Engineer: The target is DAD1 from Mortierellaceae, a subunit of the DASH complex, which couples fungal kinetochores to microtubules.

Target sequence: MAVAQQGSAGDTAAFEAERSRLVSDINMEMSQVIANVNNLNRSLETIITIGQEFEQLSQLWKNFHASASQLNEGDDIYSSRDPALSQSSQ

Starting design, a 91-residue minibinder with two helices: DDDDDDDDDERKRKWKRRVIRELRETMRRIQRSLKRLIRLIKKLLDLIARRDPGLREAARKVIARLREALRDTRAVFDELLREVEDALDAL

The two are predicted to dock like this:
């Protein structure tokens, strides 16, 4: 009994240590993803800012960004189609 | 007939090549970080599922969804890079 409980306590401590290590590694890698996405955004903004020769690129980036916003707005439209929201106007 | 025009064209081509290379590199870094993130999440979910086998199927579904999201990200980046290349070539 006592040996099994100490083995269980040791297993729990090892489990929690490994879980905490993996969560820490996940947080660090997520921060790296965010930093790299910010770098991508800055690179695209720099291209847009630099020149009239790249007017097409500037418009393409604006259209891409607007399309991403339209997808989120489409989700808002589905939320507005919620029966509760639609019936609130009755 | 000014040689400055030829030098300007070469500087523009070098800049375009550098821009594309830097964009491709940044996109690759994002994809590598996402791939590593999914591996870490899988390790965590496998650890949890060893302690609670009832969670094994839910963990598999989460990993499959994350891998699908990575594939979608790769496709979006490939298309964006092609569009940038085409726009720069049109200049």

Where is the site?

Analyst: It runs along the target's helical region from D11 to W61, mixing hydrophobic and polar side chains. All structures and binding outcomes here come from computer prediction, not measurement. Each variant is compared with the parent, the best design so far.

Engineer: What is the expected effect of the binder substitutions R29->V, L34->I and L44->G?

Analyst: Binding is expected to diminish sharply, and no reliable pose emerges. In the parent, L44 lies against target R19, L22 and I26, L34 meets target V33, and R29 grazes target N36. Glycine removes a hydrophobic side chain and destabilizes helices, making it a plausible cause.

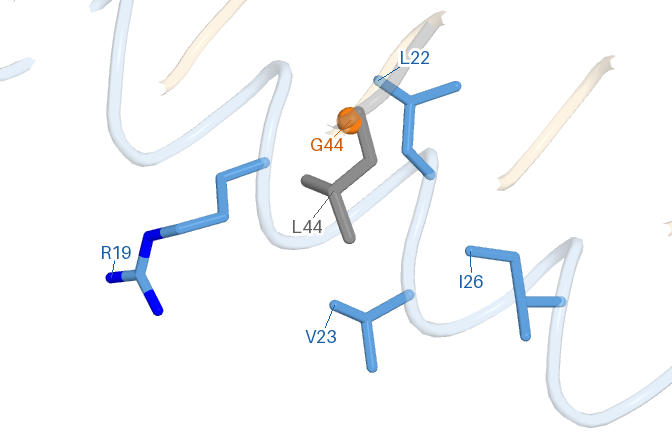
L44->G, overlaid on the parent's pose by target R19, L22, V23 and I26, with the old side chain gray, the new orange and the target blue. Throughout, dashed lines are the polar contacts of just the one model drawn; the text goes by what most predictions agree on, which may be fewer bonds.

Engineer: Do K12->L, L34->Y and L40->F push affinity up or down?

Analyst: Far down, by prediction, with no dependable pose. Binder K12 has no lasting contact to lose, but L34 covers target V33 and L40 covers target D25 and I26. Aromatic rings may be too bulky there.

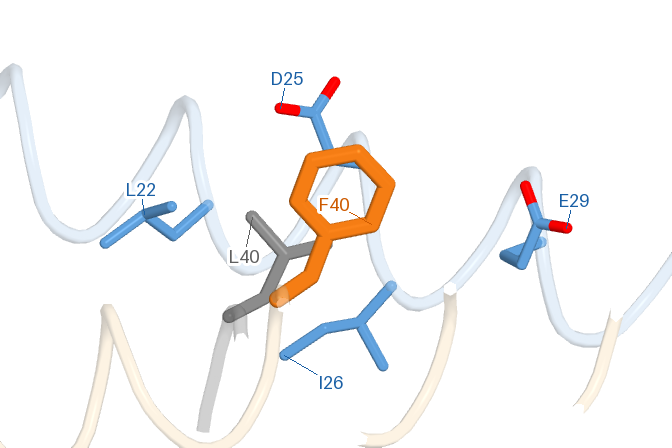
L40->F beside target L22, D25, I26 and E29.

Engineer: Do L40->W, K43->R and L47->F give stronger binding than the parent?

Analyst: No, predicted binding weakens greatly, and the placement becomes uncertain. Binder K43 normally touches target L22, and L47 rests against target F15, E18 and R19. Arginine keeps the charge, so I suspect the rings replacing the leucines.

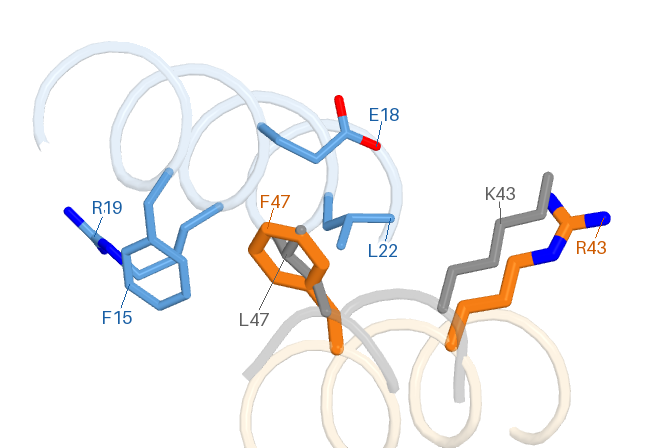
L47->F and K43->R near target F15, E18, R19 and L22.

Engineer: What should L37->Y and L80->Y do?

Analyst: They should greatly diminish predicted binding, leaving no trustworthy pose. Binder L37 sits against target I26 and E29, while L80, on the second helix, skims target L44. Either position may struggle to bury tyrosine's hydroxyl.

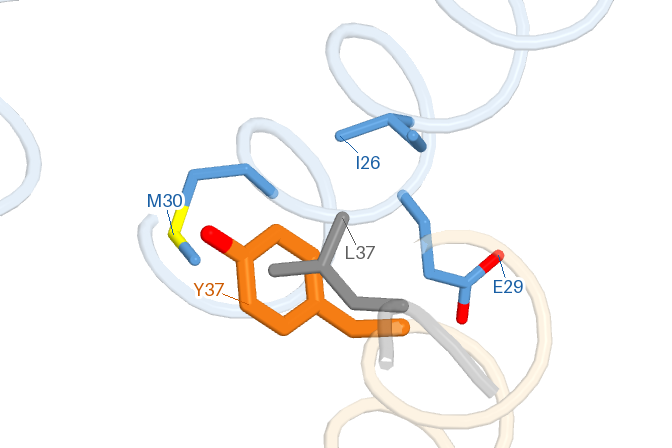
L37->Y beside target I26, E29 and M30.

Engineer: Which way does affinity move with V84->Y, L88->W and A90->N?

Analyst: Down, in the model. Binder position 84 trades target L57 for I47, W88 keeps the leucine's contact with target F54, and position 90 stays unengaged. Binder V76 also loses target F64, suggesting that the larger rings displace the second helix.

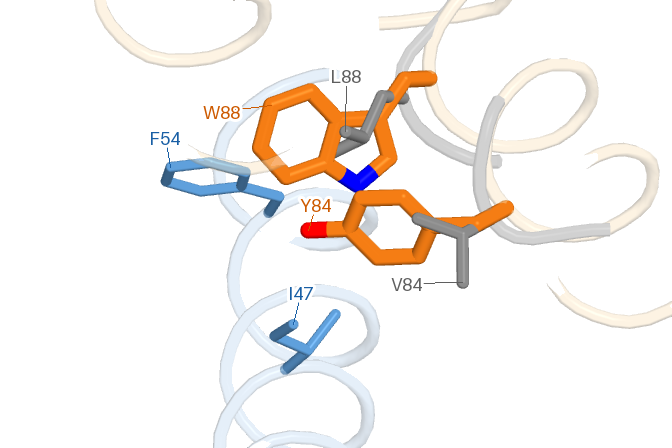
V84->Y and L88->W with target I47 and F54, the parent overlaid on the new pose.

Engineer: Do I30->L and L37->F improve on the parent?

Analyst: No, predicted binding roughly matches it, so neither is kept. Binder position 30 exchanges target L40 for V33, and F37 keeps target I26 while swapping E29 for M30. Binder R29 gains a backbone hydrogen bond to target N36, while S33 loses its bond to target E29. A ring evidently can fit at 37.

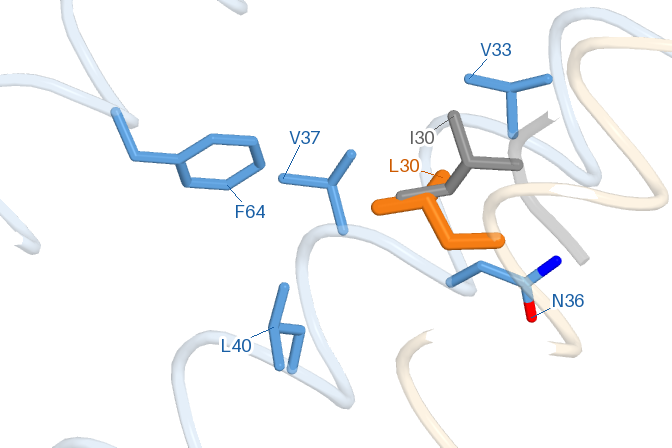
I30->L among target V33, N36, V37, L40 and F64.

Engineer: What do you expect from D5->E, T26->D and R29->D?

Analyst: They are expected to enhance binding, and this variant becomes the parent. Binder D26 keeps the contact with target L40 and adds a hydrogen bond to S43. D29 settles against target N36 with a backbone hydrogen bond, where arginine only brushed it. Binder E5 stays unengaged, and S33 loses its bond to target E29. Short polar side chains seem to suit this polar patch, though no substitution earns credit alone.

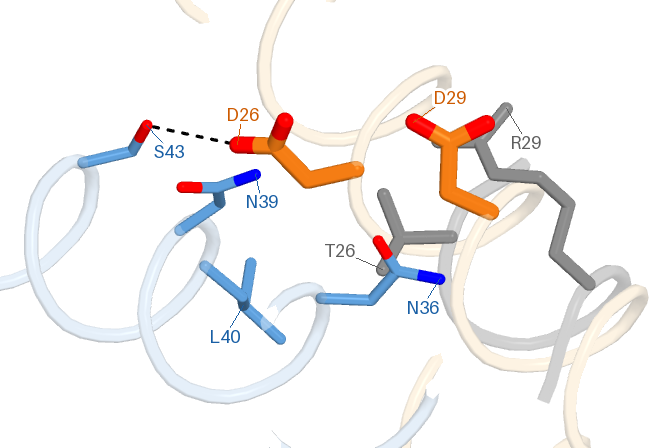
T26->D and R29->D with target N36, N39, L40 and S43.

Engineer: Is affinity higher or lower with I48->F and E83->R?

Analyst: Lower, as computed. Binder F48 leans on target F15 and R19, where isoleucine hardly reached F15, and R83 gives up a faint contact with target Q56. Those contacts don't explain the decline.

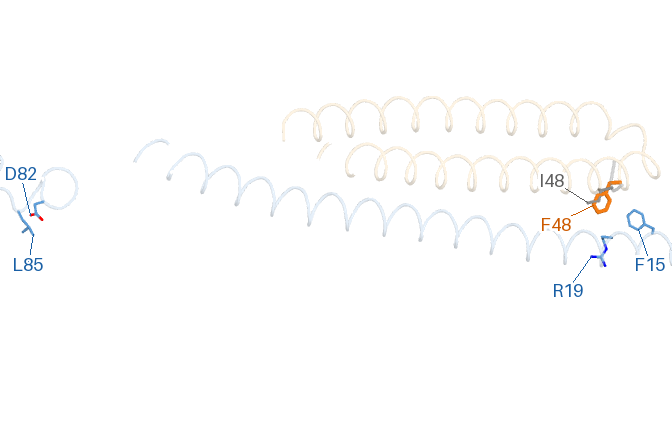
I48->F near target F15, R19, D82 and L85.

Engineer: Do K43->T and F77->I strengthen binding?

Analyst: No, modelled binding becomes much weaker. Binder T43 still meets target L22, but I77 loses target L40 and only grazes F64, both of which phenylalanine covered. Losing the ring's reach probably hurts, as may the poorer helix formers.

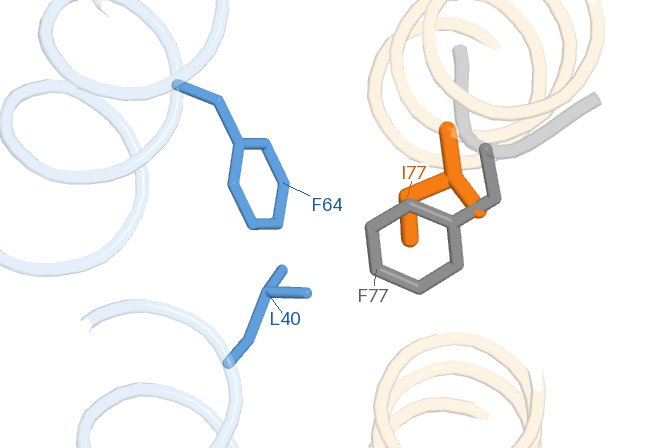
F77->I with target L40 and F64.

Engineer: What effect should D52->E and E83->M have?

Analyst: Essentially none is expected, and the parent stays. Binder position 52, in the loop, remains out of contact. M83 lies against target Q56 and L57, where glutamate just skimmed Q56, without evident benefit.

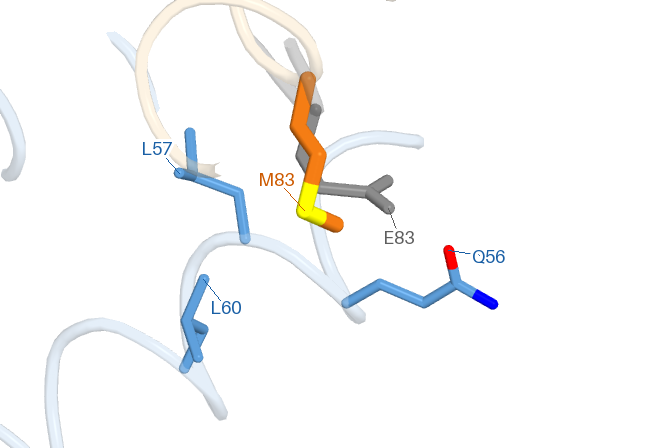
E83->M beside target Q56, L57 and L60.

Engineer: Do K43->M and T73->M raise or lower affinity?

Analyst: Neither, the prediction suggests. Binder M43 touches target L22 as lysine does, while M73 loses threonine's contact with target F64. The positive charge at 43 appears dispensable.

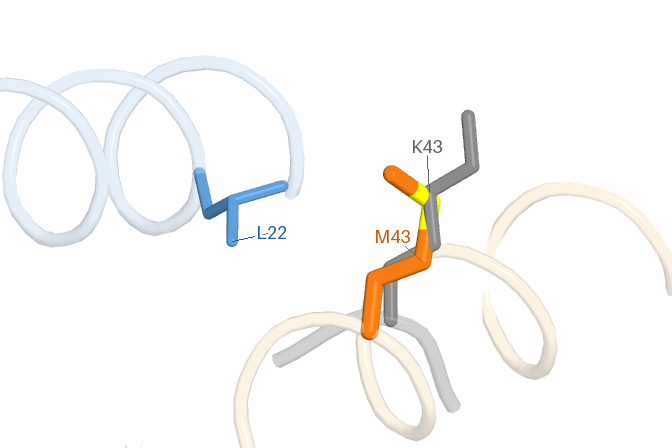
K43->M next to target L22.

Engineer: Do D26->T, S33->N and K43->F bind more strongly than the parent?

Analyst: No, predicted binding weakens. Binder F43 keeps target L22, but T26 loses the hydrogen bond to target S43. N33 only brushes target V33, N36 and their neighbours, whereas serine bonded to N36. Binder D29 releases N36 too, so a loosened polar patch may be responsible.

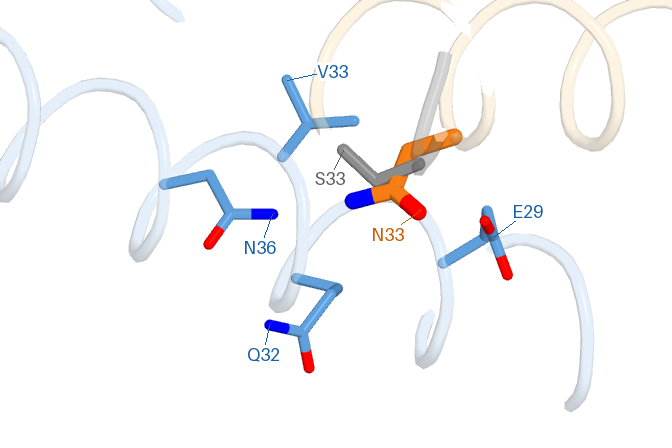
S33->N near target E29, Q32, V33 and N36.

Engineer: What is expected of K43->E, L47->M and L88->Y?

Analyst: A large loss of binding is expected. Yet binder E43 retains target L22, M47 adds L22 to the leucine's contacts, and Y88 sits more firmly on target F54. Contacts don't account for this; repulsion between E43 and the nearby target E18 and D25 is one guess.

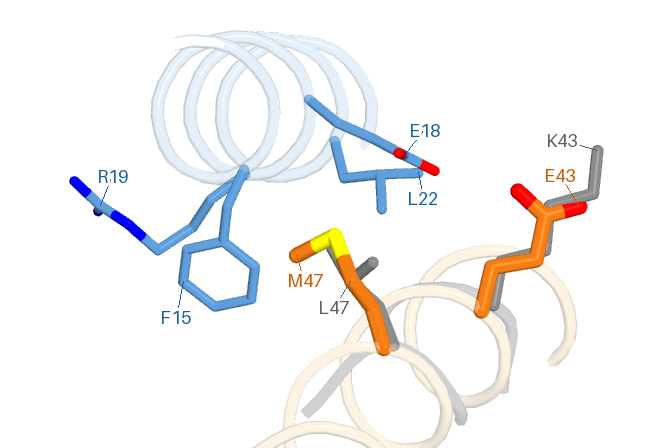
L47->M and K43->E with target F15, E18, R19 and L22.

Engineer: Do L34->R, L44->W and L47->E move affinity up or down?

Analyst: Steeply down, in the prediction, with no credible pose. The binder's leucines covered target V33 and the stretch from F15 to I26. Charged groups and a very large ring likely fit those surfaces poorly.

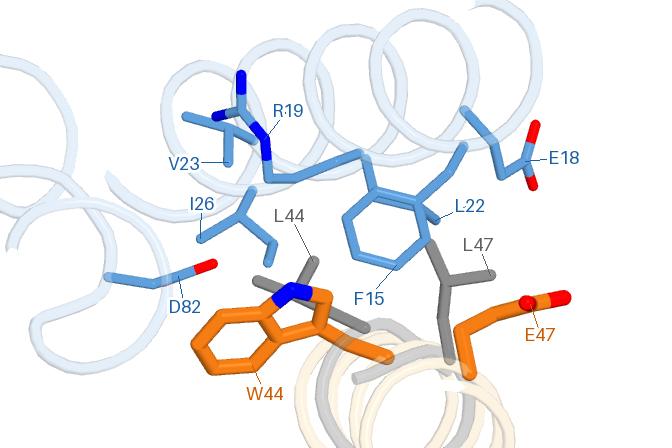
L44->W and L47->E, overlaid on the parent's pose by target F15, E18, R19, L22 and I26.

Engineer: Is binding stronger with I30->L, L37->Q and L91->A?

Analyst: No, it is modelled as weaker. Binder L30 loses target L40, D29 loosens against target N36, and position 91 stays unengaged. Q37 retains its neighbours and bonds to the backbone of target I26. Since I30->L appeared in a neutral variant, I suspect the polar amide against target I26 and M30.

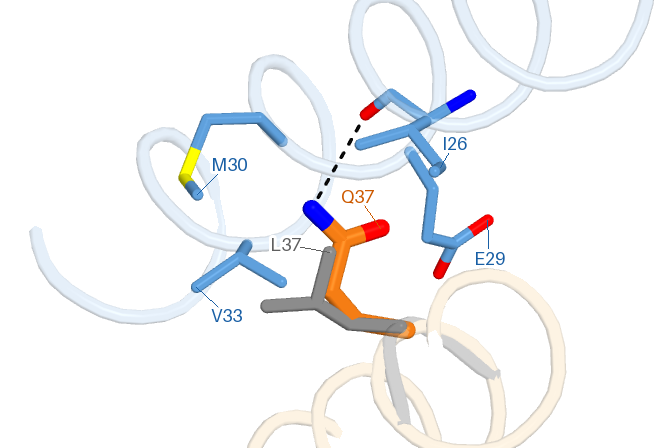
L37->Q with target I26, E29, M30 and V33, the parent overlaid on the new pose.

Engineer: How are S33->R, L44->F and L80->I expected to affect binding?

Analyst: Little change is expected, so they are dropped. Binder R33 trades its bond to target N36 for a salt bridge with E29, F44 adds target V23, and I80 adds target L60 and W61. Binder D26 and D29 lose their hydrogen bonds, perhaps cancelling those gains.

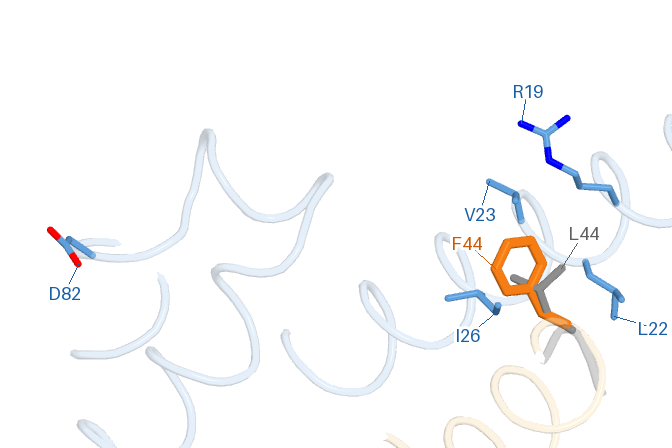
L44->F among target R19, L22, V23, I26 and D82.

Engineer: Where does affinity go with D29->G, R51->V and A87->E?

Analyst: Far down, as computed. Binder G29 keeps the backbone bond to target N36 but loses the side-chain contact. V51 still meets target F15, and E87 touches target L57 as well as F54. Glycine may destabilize the helix, or glutamate may clash chemically with those hydrophobic neighbours.

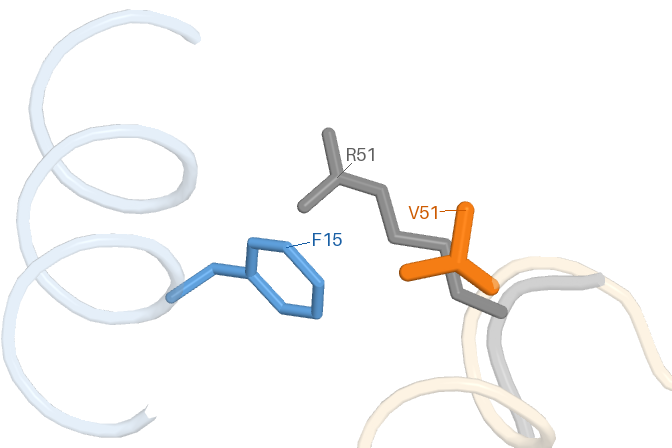
R51->V beside target F15, the parent overlaid on the new pose.

Engineer: Do D8->L and V19->S bring stronger binding?

Analyst: Yes, stronger binding is predicted, and this becomes the parent. Binder L8 reaches target F54, where aspartate had no lasting contact, and S19 keeps valine's contact with target I47. Binder K12 also gains F54, and W15 gains target I47 and G51. Leucine may anchor this end while the smaller serine lets the helices approach, but their effects aren't separated.

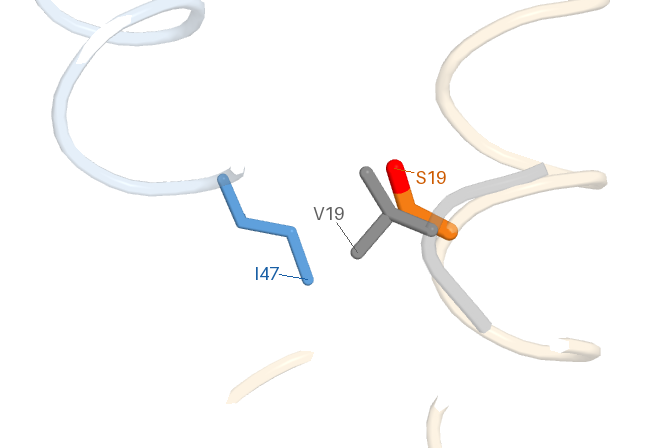
V19->S beside target I47, the parent overlaid on the new pose.

Engineer: Do you expect I41->Q and R51->H to affect binding?

Analyst: Not appreciably, by prediction, so the parent stands. Binder Q41 keeps target I26, H51 keeps target F15, and E5 picks up target W61. Positions 41 and 51 seem to tolerate these polar replacements.

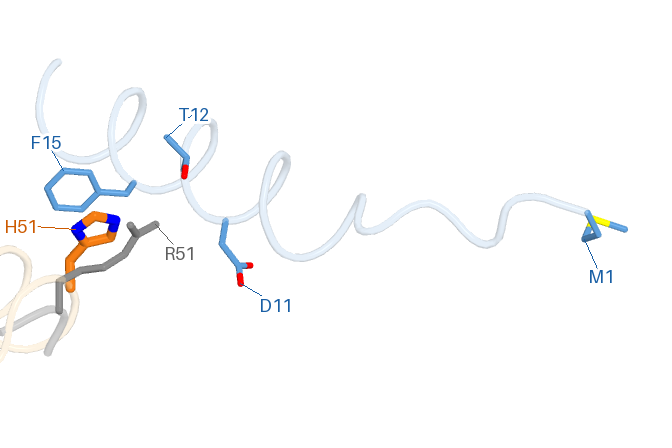
R51->H near target M1, D11, T12 and F15.

Engineer: Which design is best overall?

Analyst: The one carrying D5->E, D8->L, V19->S, T26->D and R29->D. Its modelled interface is confident, and its predicted binding is far better than the start's.

Final sequence: DDDDEDDLDERKRKWKRRSIRELREDMRDIQRSLKRLIRLIKKLLDLIARRDPGLREAARKVIARLREALRDTRAVFDELLREVEDALDAL

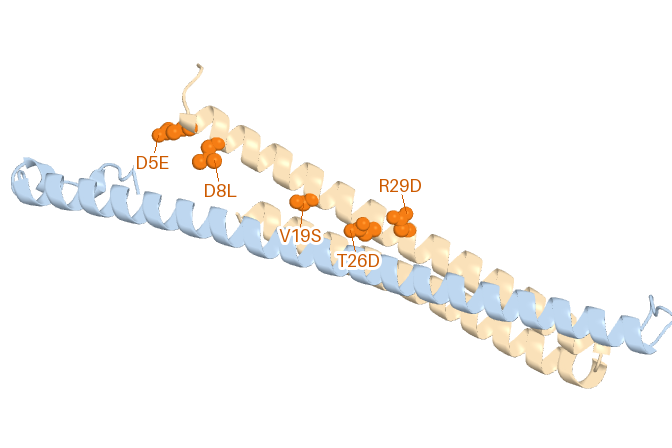
The final complex, with the target pale blue, the binder pale orange and side chains that differ from the start as orange spheres.

Engineer: What does this target want from a binder?

Analyst: The predictions favor a long helix with hydrophobic side chains at binder positions 30, 34, 37, 40, 44 and 47, following the target from L40 back to F15. Leucine or isoleucine serves well, with phenylalanine tolerated at 37 and 44. They also favor short polar D26, D29 and S33 facing target S43 and N36, L8 and W15 against target F54, a small S19 by target I47, and F77 against target L40.

Because substitutions came in groups, the cautions are inferences. The predictions argue against glycine within the first helix, charges or tryptophan in the leucine stripe, rings at 34, 40 or 47, and a smaller side chain at 77. Added contacts alone don't ensure better predicted binding.